The target is mitochondrial cardiolipin hydrolase from Panheteroptera; the sequence used may be only one domain of it.

Target sequence: MCYKVDCPYRKLRYLLDILDSCEQTLDVCIHLLTSVEIANSIVGAHKRGARVRVICDNEMSTNKGSQVRYIYENGVEVRIPLLNYHMHSKIAIVDGKKVMTGSVNWTVQGMYGNWDNLVVTSQKDIVQDAMDTFNYIWDDPLTSKFL

Starting binder: QDEEKAFFDLLLRAFESPSPGAVITFDISREGNSLSFLLRLTWIDPDGEEESIEVFANFKFSNKSDARKFERELREMLRELRERFRRRR

Predicted complex (target, then binder):
């Protein structure tokens, strides 16, 4: 394990630990996902039997290096909002009880970023607001299934 | 500069959530001009359930002097905030 203050694997491990803590549900809204490790944590939750739902940006879902097809091909439900809602979203809702967000991109480059943060909270009104927003986008008639 | 203001605003908002008597821990690590920060606030909500907020943040400065100054300011702010929560009991 890397212990240096500026080690990118500290940030990645913290993020992965939050995703890997999922037991029942994982709802992800993400602009761009290229990290194989993060994709594997999402798929891992699905393989453990959790309900996993992913909303991804339309244009970024087919970007070279995107892990969205890999996630979809492993059986995870993926949807694409037609109007590019939340173009820069980086949100995970774990078990409907915990929300992770912040300025860190879920990309290889994001692990090397300066002046960034991850915020994780179980505060009920914040979690509920995040869940309501996610479900609003997920159930929108203009949000289509990934194919 | 703008990032510094945004980070302190984030901290102040995080401290608006806990009830009096919240448990507050932080870990600040600096090597040269790089700094890592982890804050954990845990409290009991009105329903008797434990709630928390965690902030993990990374900073890189142009030089060691700026990093040291920021670390001192951050530690001072956090000590003051922690003391405010202790006194409310």
């Amino acid at each position: 394990m890397c212990y240096k203050v500026d080690c990118p694997y500290r940030k990645l491990r913290y993020l992965l630990d939050i995703l890997d803590s999922c037991e029942q549900t994982l709802d992800v809204c993400i602009h761009l996902l290229t990290s194989v490790e993060i994709a594997n944590s999402i798929v891992g939750a699905h393989k453990r039997g959790a309900r996993v739902r992913v909303i991804c940006d339309n244009e970024m879902s087919t970007n070279k290096g995107s892990q969205v097809r890999y996630i979809y091909e492993n059986g995870v439900e993926v949807r694409i909002p037609l109007l590019n809602y939340h173009m820069h979203s980086k949100i995970a809702i774990v078990d409907g009880k915990k929300v992770m967000t912040g300025s860190v991109n879920w990309t290889v480059q994001g692990m090397y970023g300066n002046w960034d943060n991850l915020v994780v909270t179980s505060q009920k009104d914040i979690v509920q607001d995040a869940m309501d927003t996610f479900n609003y986008i997920w159930d929108d008639p203009l949000t289509s299934k990934f194919l | 500069q703008d990032e510094e203001k945004a980070f302190f605003d984030l901290l102040l908002r995080a401290f608006e959530s806990p009830s009096p008597g919240a448990v507050i821990t932080f870990d600040i690590s600096r090597e040269g001009n790089s700094l890592s920060f982890l804050l954990r606030l845990t409290w009991i909500d009105p329903d008797g359930e434990e709630e928390s907020i965690e902030v993990f943040a990374n900073f890189k400065f142009s030089n060691k002097s700026d990093a040291r100054k920021f670390e001192r300011e951050l530690r001072e702010m956090l000590r003051e905030l922690r003391e405010r929560f202790r006194r409310r009991r």

Everything said here about structure and binding was computed, and none of it was measured.

The first step was Ser34His, on the binder's second strand. Binding to the target after Ser34His was predicted to be reduced, tentatively. Ser34 had made only slight contact with the target's Val5 and Asp6, while His34 lay against Asp6. Elsewhere, Asn58 of the binder lost its backbone pairing with the target's Trp115, and Lys60 paired with Asn114 instead. That shift along the strand may have cost more than the histidine gained, though the contacts don't settle it. The starting design remained the best design so far.

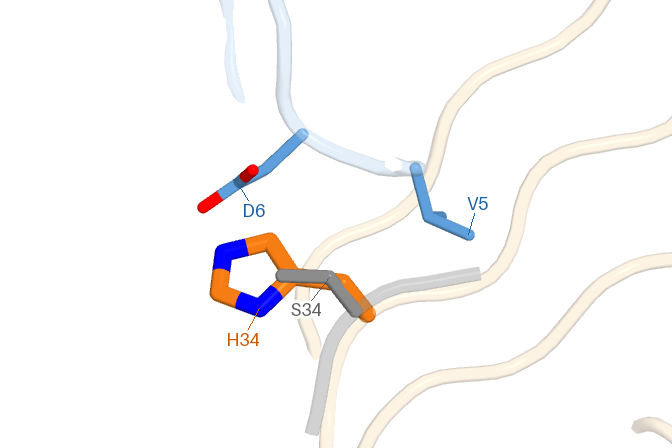
Close-up of Ser34His, with the old side chain in gray, the new one in orange and the target's Val5 and Asp6 in blue. In every panel, a dashed line is a polar contact in that particular model; only those that persist from model to model count as bonds in the text.

Next came Leu10Ile + Glu51Asp + Lys60His. Probably, these edits left the binder holding the target much less tightly, by prediction. Leu10, on the first helix, had rested on the target's Asn117 and Val119; Ile10 only grazed Asn117. Asp51 stayed against Gln123 but lost the side-chain hydrogen bond to the backbone of Lys124, perhaps because aspartate is shorter than glutamate. His60 still lay on Asn114 and gained a backbone pairing there. The edits can't be separated, and none was kept.

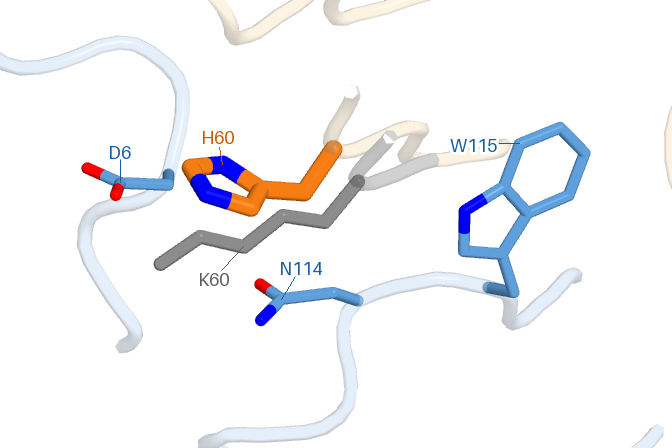
Close-up of Lys60His, with the target's Asp6, Asn114 and Trp115.

Phe56Glu changed the middle of the binder's third strand. Once Phe56Glu was introduced, the modelled interaction between this binder and the target weakened greatly. Phe56 had covered the target's Arg10, Lys11, Tyr14 and Leu118. Glu56 kept the backbone pairing with Leu118 and formed a salt bridge with Arg10, but no longer lay against Lys11 or Leu118. The new charge pair probably didn't repay the loss of a large aromatic surface. The edit was dropped.

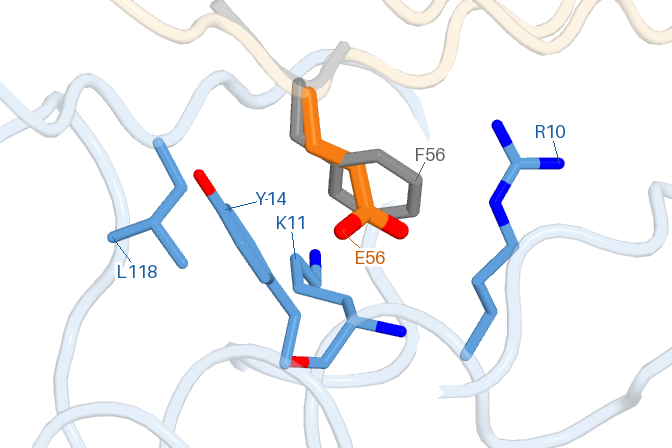
Close-up of Phe56Glu, with the target's Arg10, Lys11, Tyr14 and Leu118.

The following step joined Glu4Met + Asp45Glu + Glu54Thr. Binding to the target after these edits was predicted to be greatly reduced. Glu4 had rested on the target's Trp115, and Asp45 had held Lys124 in a salt bridge; neither replacement kept a lasting contact. Thr54 did keep its hydrogen bond to Tyr14 and its backbone pairing with Val120. The whole binder also shifted, bringing its Glu31 close to the target's Asp6, where like charges would be expected to repel. No single edit can be blamed, and the best design so far was unchanged.

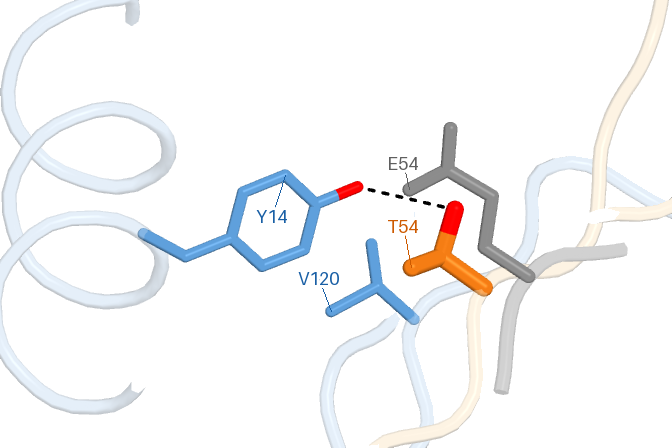
Close-up of Glu54Thr, with the target's Tyr14 and Val120.

Phe70Tyr lay on the binder's second helix. Probably, Phe70Tyr left the binder gripping the target much less tightly, according to the model. Neither side chain held a lasting contact with the target. Farther off, Glu31 lost its hydrogen bond to the backbone of Val5, and Asn58 lost its backbone pairing with Trp115. These changes hardly account for so large a drop; the added hydroxyl may have suited the binder's own interior poorly. Phe70 stayed.

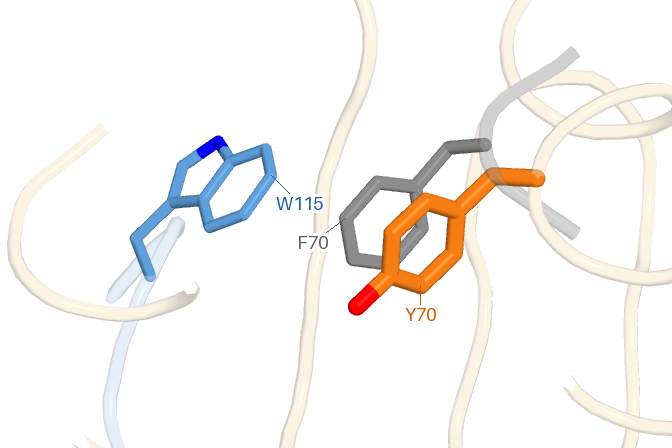
Close-up of Phe70Tyr, with the target's Trp115.

Leu10Ile returned in Leu10Ile + Leu35Phe + Glu49Asp. Once these edits were introduced, the predicted interaction between this binder and the target weakened greatly. Ile10 kept Val119 but lost Asn117, and Phe35 touched Val5 as lightly as Leu35 had. Asp49 preserved the salt bridge with Lys124, so that charge pair is an unlikely culprit. Phe56 came away from Leu118, and Asn58 lost its backbone pairing with Trp115 and its side-chain bond to Asp116. Which edit mattered most is unknown, and all were set aside.

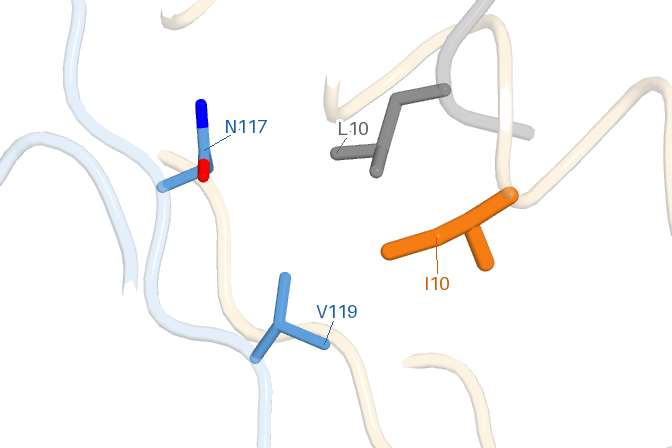
Close-up of Leu10Ile, with the target's Asn117 and Val119.

Ser36Val, on the second strand, was made on the still unaltered starting design. Binding to the target after Ser36Val was predicted to be improved, tentatively. Ser36 had hydrogen-bonded to the target's Arg10; Val36 gave that up and lay against Val5 and Arg10. Leu38 now rested on Tyr14, and Asn58 bonded to Lys11 and to the backbone of Gly113, though Phe56 lost touch with Leu118. A nonpolar side chain probably suits a neighbor like Val5 better than serine does. Ser36Val was carried forward, making this the best design so far.

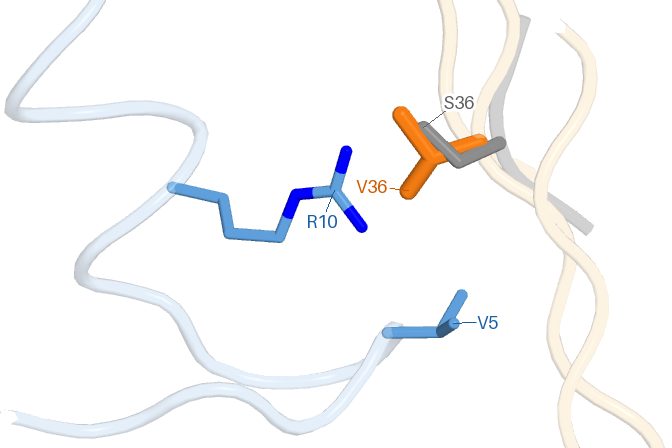
Close-up of Ser36Val, with the target's Val5 and Arg10.

On that design came Ala6Arg + Phe7Tyr + Val55Ile. Probably, these edits left the binder holding the target much less tightly, by prediction. Arg6, like Ala6, stayed clear of the target. Tyr7 brushed Asn117, and Ile55 reached lightly to Val119 as well as Leu118. Meanwhile Leu10 lost Asn117, and Ser17 lost its hydrogen bond to Gln123. Those losses on the first helix fit the predicted drop in direction but seem too small to explain all of it. None of the edits was kept.

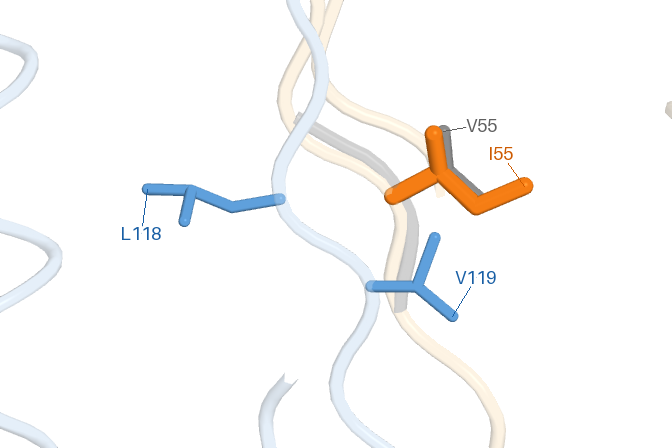
Close-up of Val55Ile, with the target's Leu118 and Val119.

Phe59Ile fell near the end of the third strand. Once Phe59Ile was introduced, the computed interaction between this binder and the target weakened greatly. Both side chains lay against the target's Trp115, but isoleucine has no aromatic ring to set against the indole, which is a likely reason for the loss. Ser34 gained a hydrogen bond to Asp6, while Leu10 lost Asn117, Ser17 lost Gln123 and Val36 lost Arg10. Phe59 was retained.

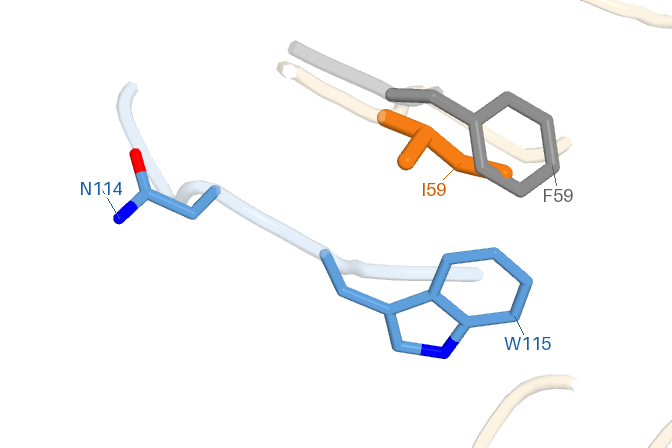
Close-up of Phe59Ile, with the target's Asn114 and Trp115.

Phe7Tyr was then tried alone. Binding to the target after Phe7Tyr was predicted to be reduced, tentatively. Phe7 had no lasting contact with the target, and Tyr7 only brushed Asn117. Around it on the first helix, Glu3 left Trp115, Leu10 left Asn117, and Ser17 lost its bond to Gln123. The extra hydroxyl may have unsettled how this helix sits. So the tyrosine was enough to lower the prediction without its earlier partners, and Phe7 was restored.

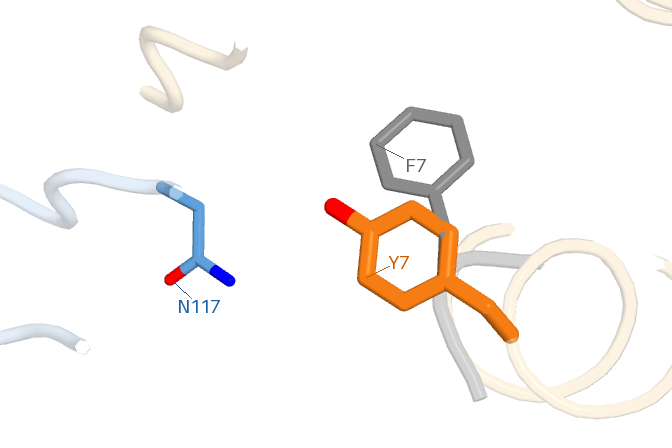
Close-up of Phe7Tyr, with the target's Asn117.

Ala6Arg also had its own turn. Probably, Ala6Arg left the binder holding the target about as tightly as before, in the model's estimate. Neither alanine nor arginine met the target, and the rest of the interface kept its contacts. A side chain that stays clear of the partner would be expected to matter little, even when it brings a charge. The edit was not carried forward.

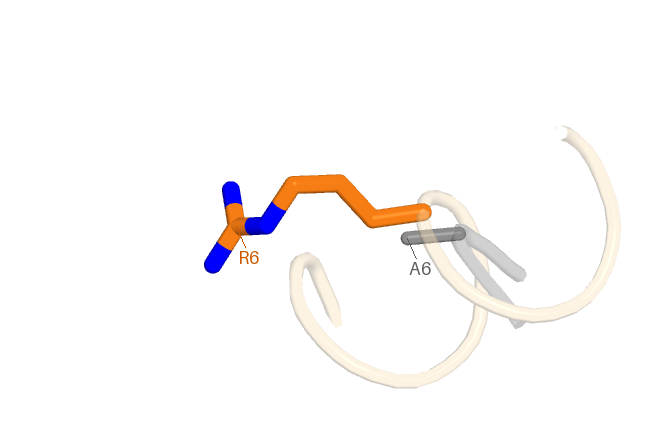
Close-up of Ala6Arg, where no target residue is near enough to be drawn.

Ser29Glu + Val55Ile + Lys60Arg touched the first and third strands. Once these edits were introduced, the predicted interaction between this binder and the target strengthened. Ser29 had only grazed Val5 and Arg10, whereas Glu29 formed a salt bridge with Arg10. Ile55 added a light touch on Val119. Arg60 stayed on Asn114, and its side chain hydrogen-bonded to the backbone of Tyr112. Phe70 now reached Trp115, though Val36 left Arg10. The new pairing of opposite charges is a plausible source of the gain, but the edits weren't tested apart. All of them joined Ser36Val in the best design so far.

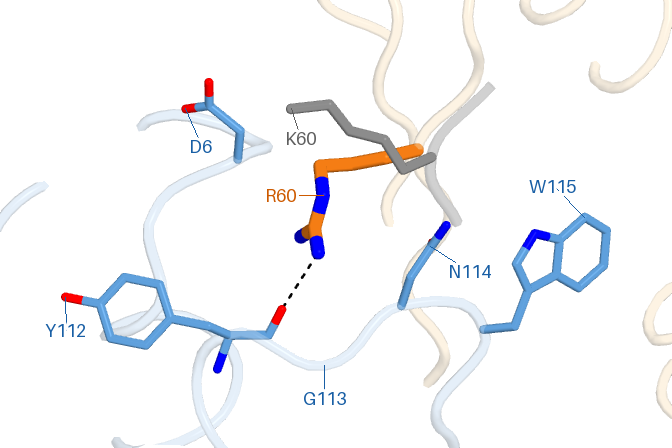
Close-up of Lys60Arg, with the target's Asp6, Tyr112, Gly113, Asn114 and Trp115.

Glu4Met + Ser52Tyr + Ile55Trp followed. Binding to the target after these edits was predicted to be greatly reduced. Met4 lost Glu4's contact with Trp115. Tyr52 lay on Val120 and Ser122 while keeping its backbone bonds, and Trp55 settled on Val119. On the first helix, however, Glu3 lost Trp115 and Leu10 lost both Asn117 and Val119. The added bulk on the strand may have pushed the helix away, although the edits can't be told apart. None was kept.

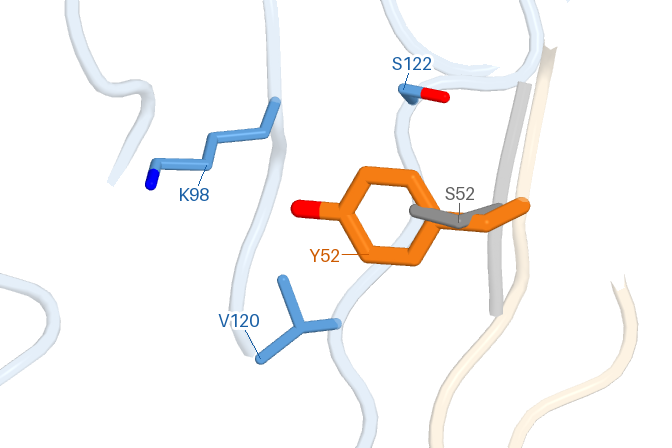
Close-up of Ser52Tyr, with the target's Lys98, Val120 and Ser122.

The next combination was Leu10Lys + Glu49Lys + Phe59Leu. Probably, these edits left the binder gripping the target much less tightly, according to the model. Lys10 abandoned Asn117 and Val119, and Lys49 lost Glu49's place against Lys124, where two positive charges would be expected to repel. Leu59 still rested on Trp115. Ser17, Glu31 and Asn58 also lost hydrogen bonds to Gln123, the backbone of Val5 and Lys11, respectively. The share of each edit is unclear, and the best design so far stood.

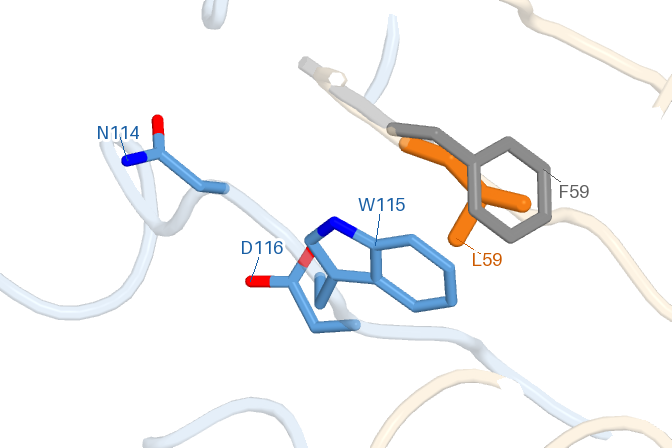
Close-up of Phe59Leu, with the target's Asn114, Trp115 and Asp116.

Ser17Ala + Glu49Asp + Arg60Gln came next. Once these edits were introduced, the modelled interaction between this binder and the target weakened. Ala17, whose side chain cannot hydrogen-bond, merely grazed Gln123, which probably contributed. Asp49 lay on Lys124 and formed a salt bridge with it. Gln60 stayed on Asn114 and paired with it through the backbone, but lost the side-chain bond to the backbone of Tyr112. Leu10 also lost Asn117. The edits were dropped together, their effects unseparated.

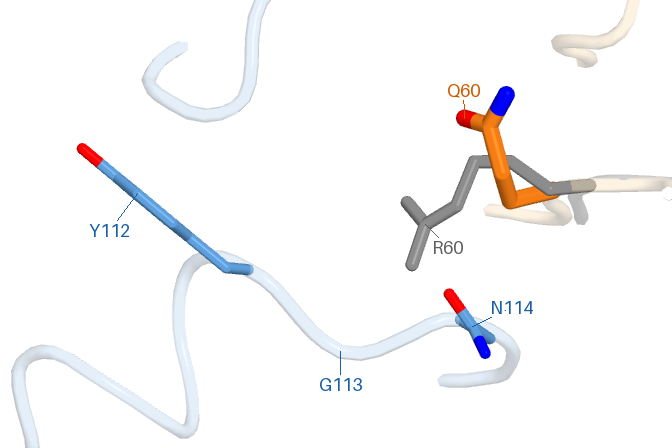
Close-up of Arg60Gln, with the target's Tyr112, Gly113 and Asn114.

Another combination was Glu3Val + Ile53Val + Phe59Ile. Binding to the target after these edits was predicted to be greatly reduced. Val3 lost Glu3's contact with Trp115, and nearby Glu4 lost its own. Val53 lay against Thr121, where Ile53 had lightly touched several neighboring residues. Ile59 remained on Trp115, and Leu10 lost Asn117 and Val119. Since Phe59Ile had lowered the prediction sharply by itself, losing that aromatic ring probably accounts for part of the drop. None of the edits was carried forward.

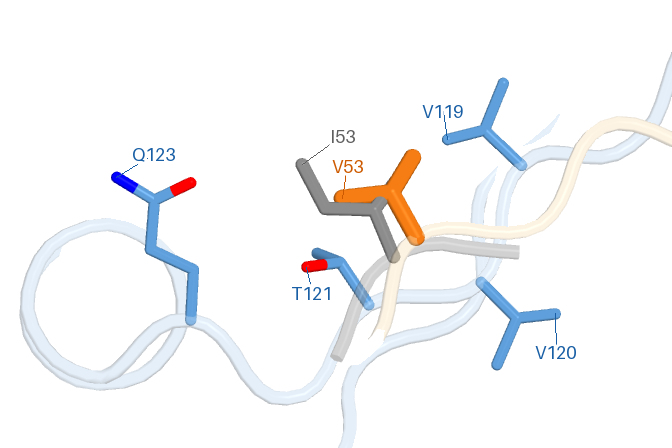
Close-up of Ile53Val, with the target's Val119, Val120, Thr121 and Gln123.

Glu31Tyr was on the first strand. Probably, Glu31Tyr left the binder holding the target about as tightly as before, by prediction. Glu31 had rested on Val5 and hydrogen-bonded to its backbone; Tyr31 only grazed it. Val36, in turn, regained its contact with Arg10, which may have offset the loss. The edit was not adopted.

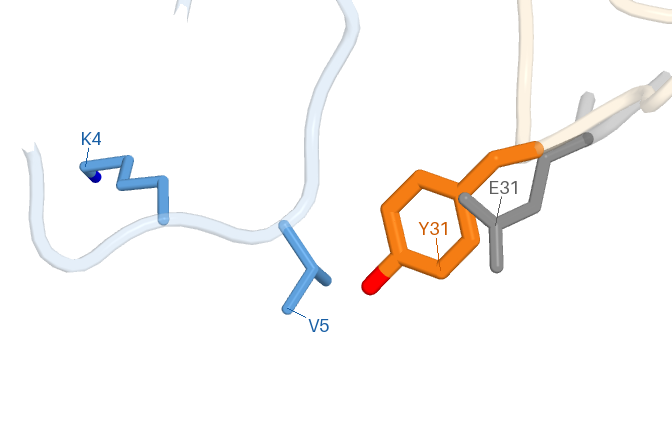
Close-up of Glu31Tyr, with the target's Lys4 and Val5.

The overall best was therefore the starting binder with Ser36Val, Ser29Glu, Val55Ile and Lys60Arg, predicted to bind far better than the start.

Final binder: QDEEKAFFDLLLRAFESPSPGAVITFDIEREGNSLVFLLRLTWIDPDGEEESIEIFANFRFSNKSDARKFERELREMLRELRERFRRRR

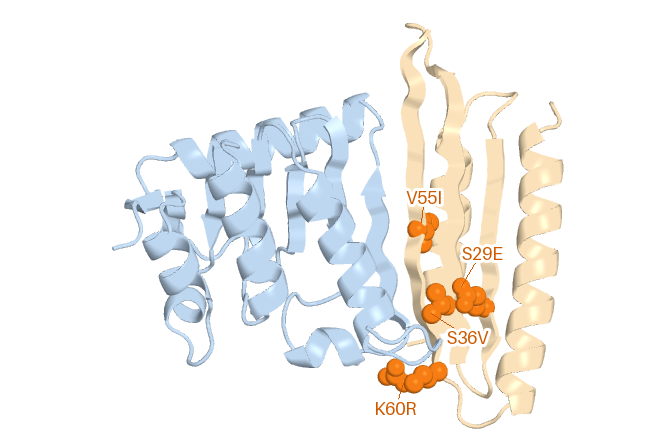
The whole final complex, with the target in pale blue, the binder in pale orange and the side chains that differ from the start as orange spheres.

What this target wants, as far as the predictions go, is a binder strand laid along its own strand from Trp115 to Thr121, with side chains matched to the patches on either side. The third strand carries most of this. Position 56 favors a large aromatic residue over Arg10, Lys11, Tyr14 and Leu118, and glutamate there was costly. Position 59 favors phenylalanine against Trp115: isoleucine did badly alone, and leucine appeared only in a losing combination.

Near Val5 and Arg10, the predictions favor a small nonpolar side chain at 36 and, less certainly, an acid at 29. Arginine at 60 belonged to the same successful combination as Glu29, so its own value is unproven, as is that of isoleucine at 55. Acids at 45, 47 and 49 face Lys124, and a lysine at 49 is best avoided.

On the helices, phenylalanine is preferred to tyrosine at 7 and 70, even though the contacts explain this poorly. Leucine at 10, serine at 17 and the glutamates at 3 and 4 all touch the target, and their replacements lost ground only in combinations, so keeping them is the cautious choice. Serine is favored over histidine at 34. Positions 6 and 31 look tolerant, since arginine and tyrosine there changed little.